The target was 3-aminobutyryl-CoA ammonia lyase, or possibly one domain of it. The site combined an exposed strand edge, the loop following it, and a neighbouring patch where another loop entered a helix.

Target sequence: MIRVRMSAHDAHYGGSLVDGARILGLFGDVATELLIRRDGDEGLFVAYDLVEFKAPVYAGDYIEARGRITKTGATSRTMEFEAHKVIAARTDLSPSAADVLAEPLLVVRARGTCVTPAENQRRGDARHRDLTKPQGNPAAVSEP

Starting design, a 79-residue minibinder: GAVIVDINTDKYSQDEMERIIREGFERQKRENEPELIVRLSSKKNPALAGLELRAAPLPGPENEAAFQMFLSFFRSLFR

All structures and binding effects described here were computed, and none was measured.

At the start, the binder's third strand paired through backbone hydrogen bonds with target Asp49, Val51 and Phe53. Its second helix lay alongside, placing Met69, Phe70 and Phe73 against target Phe53 and Ser72 against target Asp19 and Gly20. Each trial modified the best design so far, the incumbent, and was compared with it.

The first trial made the substitution Leu51Arg, and the predicted hold on the target became far looser. This leucine, on the pairing strand, had rested against target Tyr48 and Asp49. Arginine gave up that packing for a hydrogen bond to the Tyr48 backbone, apparently a poor exchange for nonpolar cover beside the paired strands.

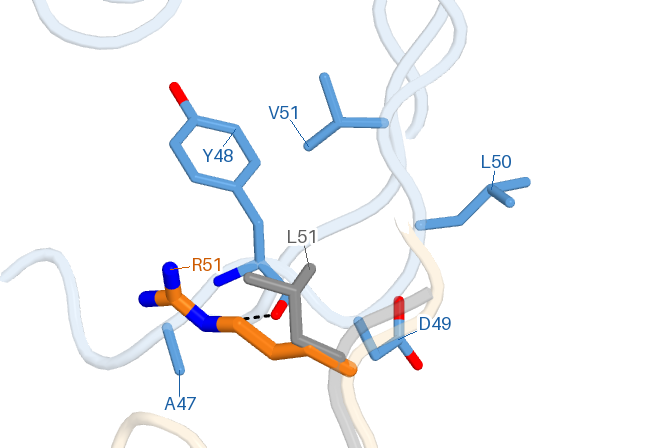
Leu51Arg beside target Tyr48 and Asp49, with the old side chain gray, the new one orange and target residues blue. Each close-up shows one of several predicted models, with close polar atoms joined by dashes; the text goes by what most predictions agree on, which may be fewer bonds.

For Ala66Leu, in the second helix, the computed binding outlook was positive. Alanine had only grazed target Pro56, whereas leucine reached Phe53, Lys54, Ala55 and Pro56. It probably filled spare room where the target's strand turned into a loop, and this design became the incumbent.

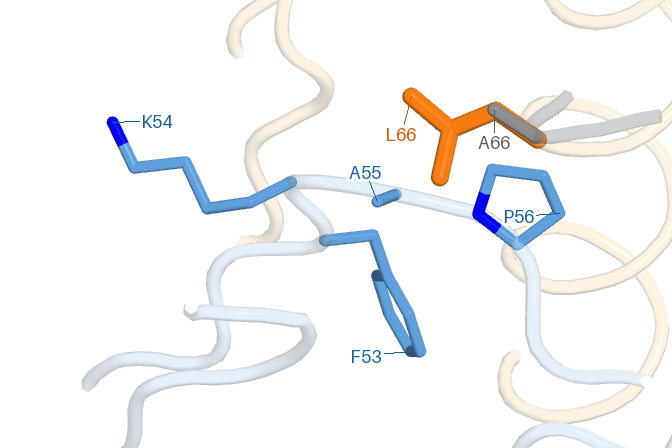
Ala66Leu with target Phe53, Lys54, Ala55 and Pro56.

Computationally, the binder carrying Asn8Asp bound comparably to the incumbent. Neither side chain at this first-strand position made lasting contact with the target, so the added charge presumably had little to act on. Asparagine stayed.

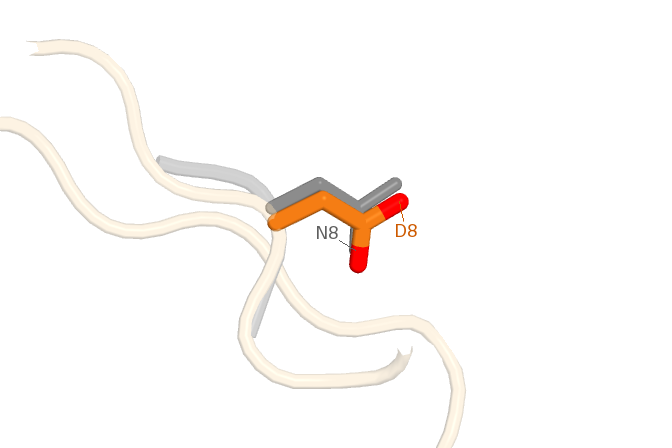
Asn8Asp, with no target residue near enough to be drawn.

Next came Leu66Ile with Phe70Ile, and predicted binding worsened. Ile66 no longer packed against target Lys54, though Ile70 still met Phe53. Further along the helix, binder Ser72 lost its hydrogen bond to target Asp19, and Phe73 left target Gly20 and Ala21. Two beta-branched residues may have reseated the helix, but their effects could not be separated. Both were discarded.

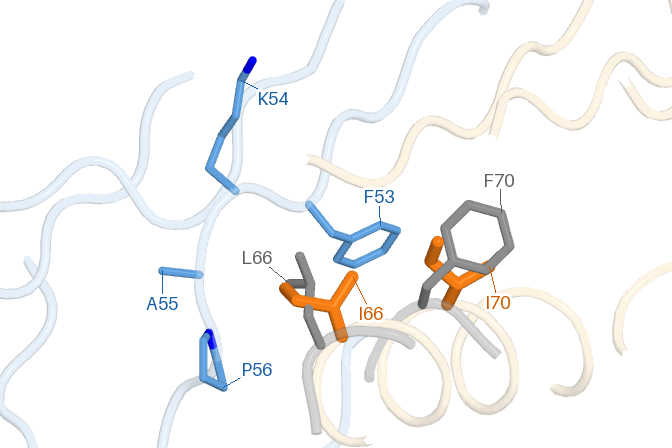
Leu66Ile and Phe70Ile with target Phe53, Lys54, Ala55 and Pro56.

Grafting Leu66Phe onto the incumbent greatly loosened its modelled grip. Phenylalanine touched the same target residues as leucine, while binder Ala65 slipped off target Pro56 and onto Leu17. The contacts hardly explained so large a loss, though a rigid ring may have been too bulky for the space. Leucine was retained.

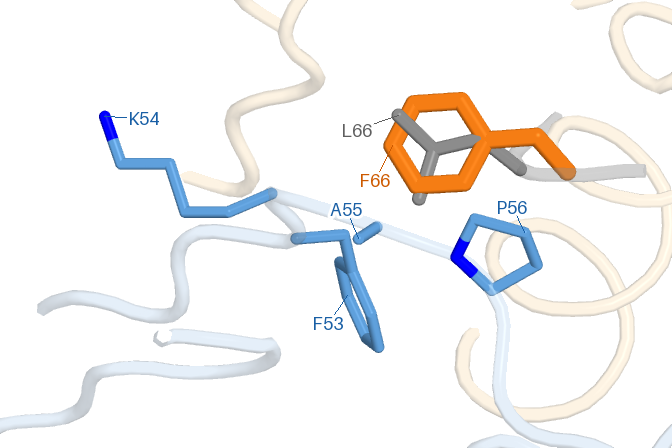
Leu66Phe against target residues Phe53 to Pro56.

With Glu52Asp in the binder's pairing strand, the predicted hold was neither tighter nor looser. The backbone hydrogen bonds to target Asp49 and Val51 survived, as expected for bonds that did not involve the shortened side chain. The incumbent stood.

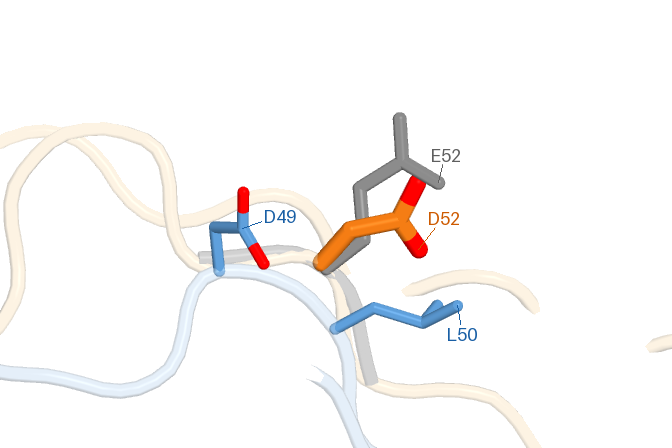
Binder Glu52Asp near target Asp49 and Leu50.

The computed outlook for Glu35Phe together with Leu51Tyr was strongly negative. Phe35, on the second strand, removed a negative charge near target Glu52 but scarcely touched it. Tyr51 kept the contact with target Tyr48 and lost those with Asp49 and Leu50. The earlier arginine result made position 51 the natural suspect, although this rejected pair did not isolate it.

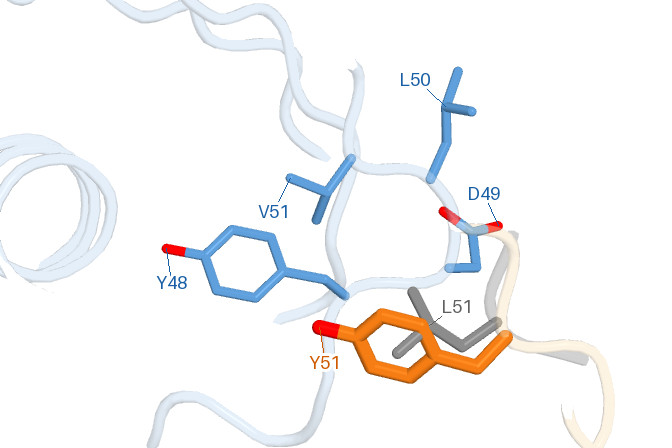
Leu51Tyr with target Tyr48, Asp49, Leu50 and Val51.

In the calculations, the Gln68Tyr binder performed much like the incumbent. The glutamine, in the second helix, had brushed target Tyr13 and Leu17. Tyrosine packed against Tyr13, to which binder Arg75 now formed a hydrogen bond, but binder Glu62 and Leu66 came away from target Pro56. Gains on one side may have offset losses on the other, and the substitution was not kept.

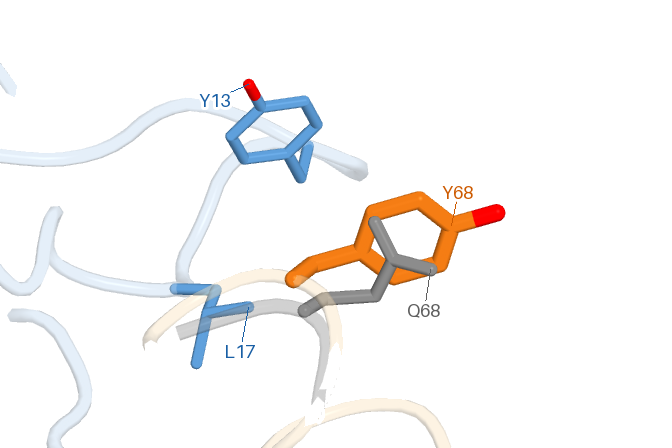
Gln68Tyr beside target Tyr13 and Leu17.

Ala55Asn and Pro57Gln were then introduced together, and predicted binding improved. Position 55, on the pairing strand, only skimmed target Phe53 before and after, and position 57, in the following loop, had no persistent target contact. Elsewhere, binder Met69 gained target Leu17 and binder Ala56 lost target Lys54. These contacts offered no clear explanation. Replacing proline might have let the loop settle differently, but neither substitution could be credited alone. Both passed into the new incumbent.

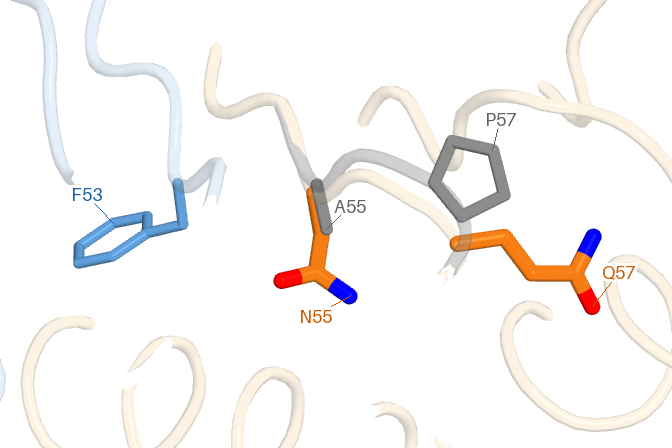
Ala55Asn and Pro57Gln with target Phe53.

Introducing Phe73Met left the modelled grip essentially unchanged. The helix's phenylalanine had spanned target Gly20, Ala21, Leu24, Val51 and Phe53. Methionine retained Gly20, Leu24 and Phe53, suggesting that a flexible hydrophobic chain covered enough of this patch. Phenylalanine remained in place.

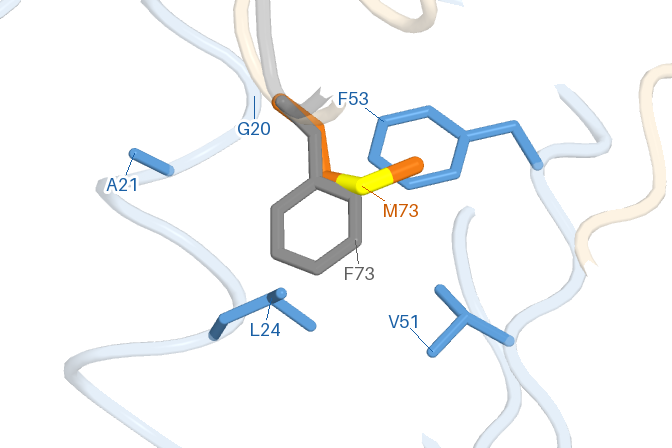
Phe73Met among target Gly20, Ala21, Leu24, Val51 and Phe53.

The charge reversal Arg54Glu made no appreciable difference to the predicted hold. Glutamate preserved this strand position's backbone bonds to target Val51 and Phe53 and its packing on Leu50 and Glu52. It put a like charge beside target Glu52, while binder Glu35 traded its own proximity to that residue for a salt bridge with target Lys54. Those effects may have cancelled, and arginine stayed.

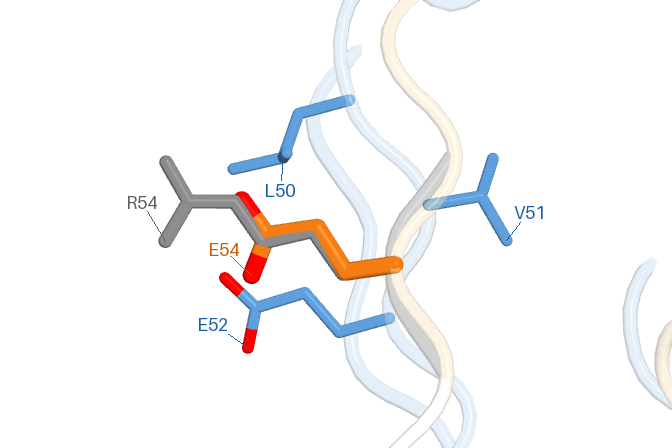
Arg54Glu with target Leu50, Val51 and Glu52.

For Met69Pro, the computed outlook was negative. Methionine had reached from the helix to target Leu17, Phe53, Pro56 and Val57, and proline kept only Leu17. Binder Ser72 and Phe73 also lost their contacts with target Gly20. Proline is short and lacks the amide hydrogen needed within a helix, so lost packing and local distortion probably both contributed. It was dropped.

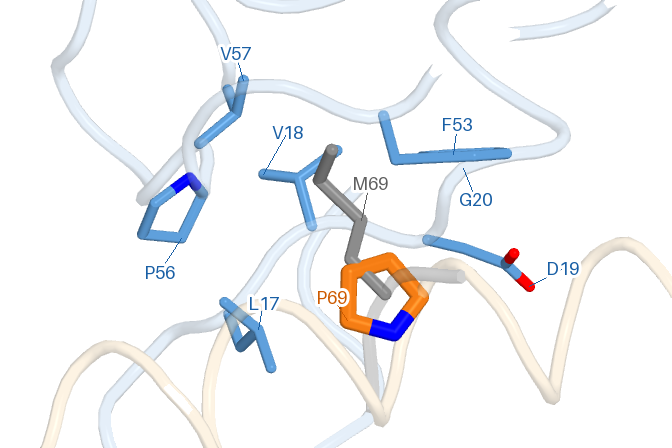
Met69Pro with target Leu17, Gly20, Phe53, Pro56 and Val57.

Computationally, the binder combining Glu35Ile and Phe73Met was on a par with the incumbent. Met73 behaved as before, and Ile35 removed the like charge near target Glu52 while making little contact. Binder Arg75 gained a hydrogen bond to target Tyr13, but binder Arg54 now lay near the similarly charged target Arg109. With no evident net benefit, the pair was set aside.

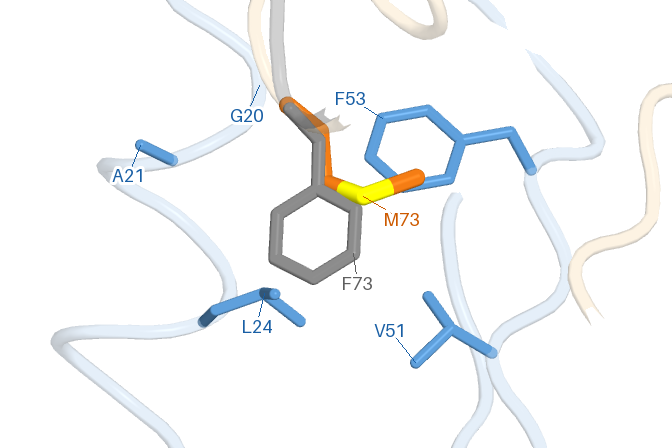
Phe73Met with target Gly20, Ala21, Leu24, Val51 and Phe53.

When Glu62Asp accompanied Leu66His in the second helix, predicted binding worsened. Asp62 exchanged packing on target Pro56 for a hydrogen bond to Tyr58. His66 kept leucine's partners and added a hydrogen bond to the target Phe53 backbone, while binder Ala65 lost target Pro56. The new bonds may not have repaid placing a polar ring on a largely nonpolar surface, though either substitution could have been responsible. Neither was kept.

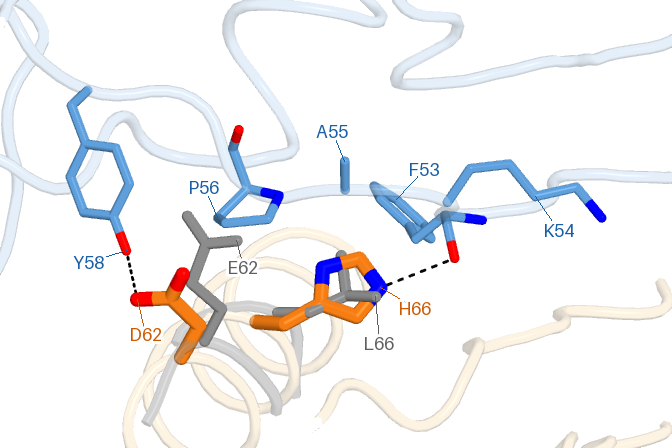
Leu66His and Glu62Asp with target Phe53 to Pro56 and Tyr58.

Adding Glu35Gln and Leu58Ile to the incumbent left its modelled grip about the same. Gln35 neutralized the charge near target Glu52, and Ile58, in the loop, packed on target Pro56 where leucine had made only glancing contact. Binder Arg54 again approached target Arg109. These peripheral adjustments seemed to count for little overall and were not carried forward.

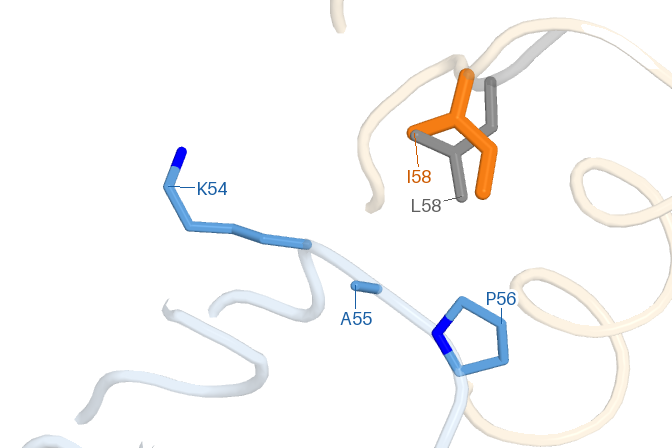
Leu58Ile near target Lys54, Ala55 and Pro56.

After Ser72Thr, the predicted hold was neither stronger nor weaker. Threonine kept the hydrogen bond to the target Gly20 backbone and the packing on Asp19, but lost the hydrogen bond to Asp19 and the contact with Tyr13. A small hydroxyl side chain reaching Gly20 apparently sufficed at this helix position. Serine stayed.

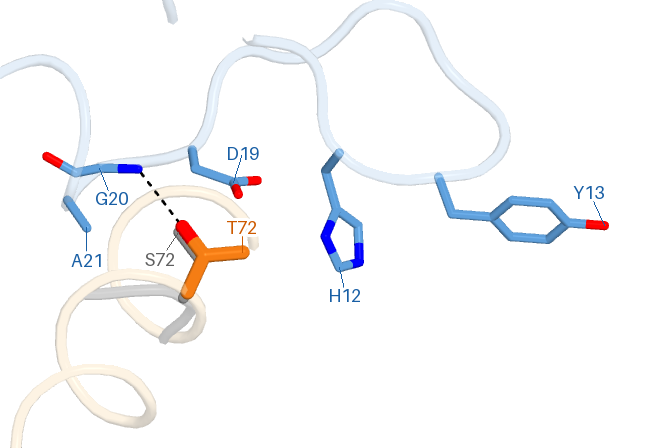
Ser72Thr with target Tyr13, Asp19 and Gly20.

The computed outlook for Ala65His was neutral. Alanine had touched only target Pro56, whereas histidine also packed on Leu17 and Tyr58 and formed a hydrogen bond to the latter. The cost of stripping water from histidine may have absorbed that gain, and the incumbent was unchanged.

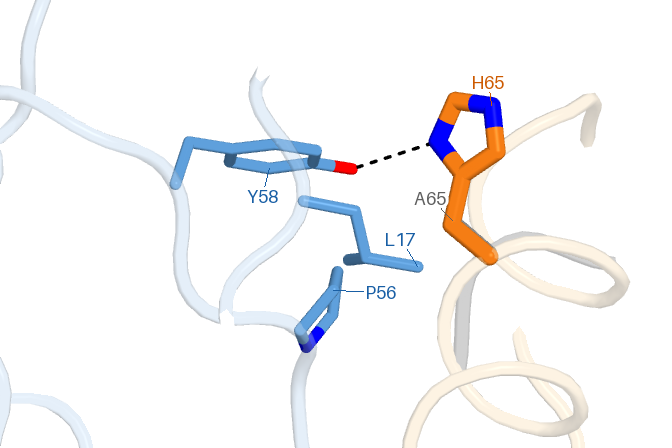
Ala65His with target Leu17, Pro56 and Tyr58.

In the calculations, the binder with Arg54Asn bound about as well as the incumbent, which was retained. Asparagine gave up packing on target Leu50 and formed a hydrogen bond to target Glu52, with the strand pairing intact. Together with the glutamate result, this suggested that the backbone mattered more here than the charge.

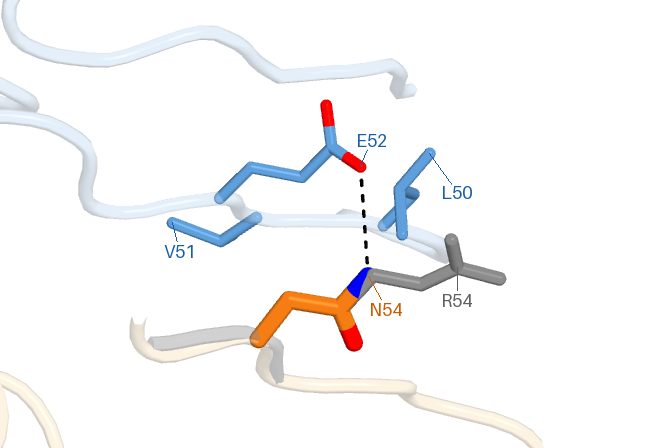
Arg54Asn with target Leu50, Val51 and Glu52.

The best design overall carried Ala66Leu, Ala55Asn and Pro57Gln. It was predicted to bind far better than the starting design, with a confidently modelled interface.

Final sequence: GAVIVDINTDKYSQDEMERIIREGFERQKRENEPELIVRLSSKKNPALAGLELRNAQLPGPENEALFQMFLSFFRSLFR

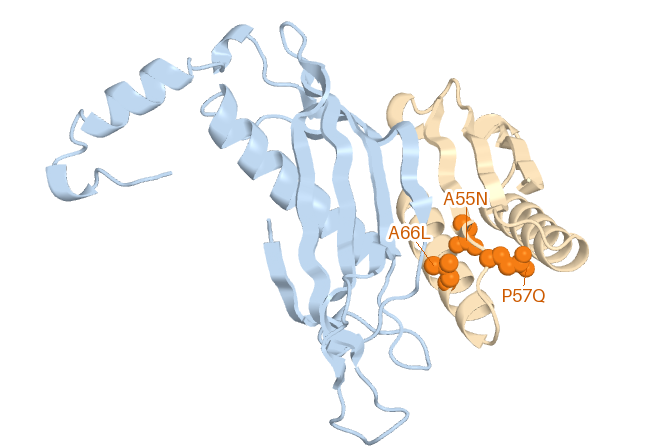
The whole final complex, with the target pale blue, the binder pale orange and side chains differing from the start as orange spheres.

For this target, the predictions favored a strand paired with its exposed edge through binder positions 52, 54 and 56, backed by a helix laying hydrophobic side chains around target Phe53 and Pro56. On the binder, leucine was the best residue tried at both 51 and 66. Methionine suited 69, phenylalanine or methionine served at 73, and serine or threonine at 72 reached the target Gly20 backbone. Phe70 also covered target Phe53, although it was never varied alone. Asn55 and Gln57 were favored as a pair, for reasons that remained unclear.

The predictions argued against arginine at binder position 51, phenylalanine at 66 and proline at 69. They also disfavored, only as combinations, Phe35 with Tyr51, Ile66 with Ile70, and Asp62 with His66. Changing the charge at 54, removing it at 35 alongside other substitutions, or adding peripheral contacts through 65 and 68 brought no clear computed gain. What the models favored was well-fitted nonpolar packing beside an intact strand pairing.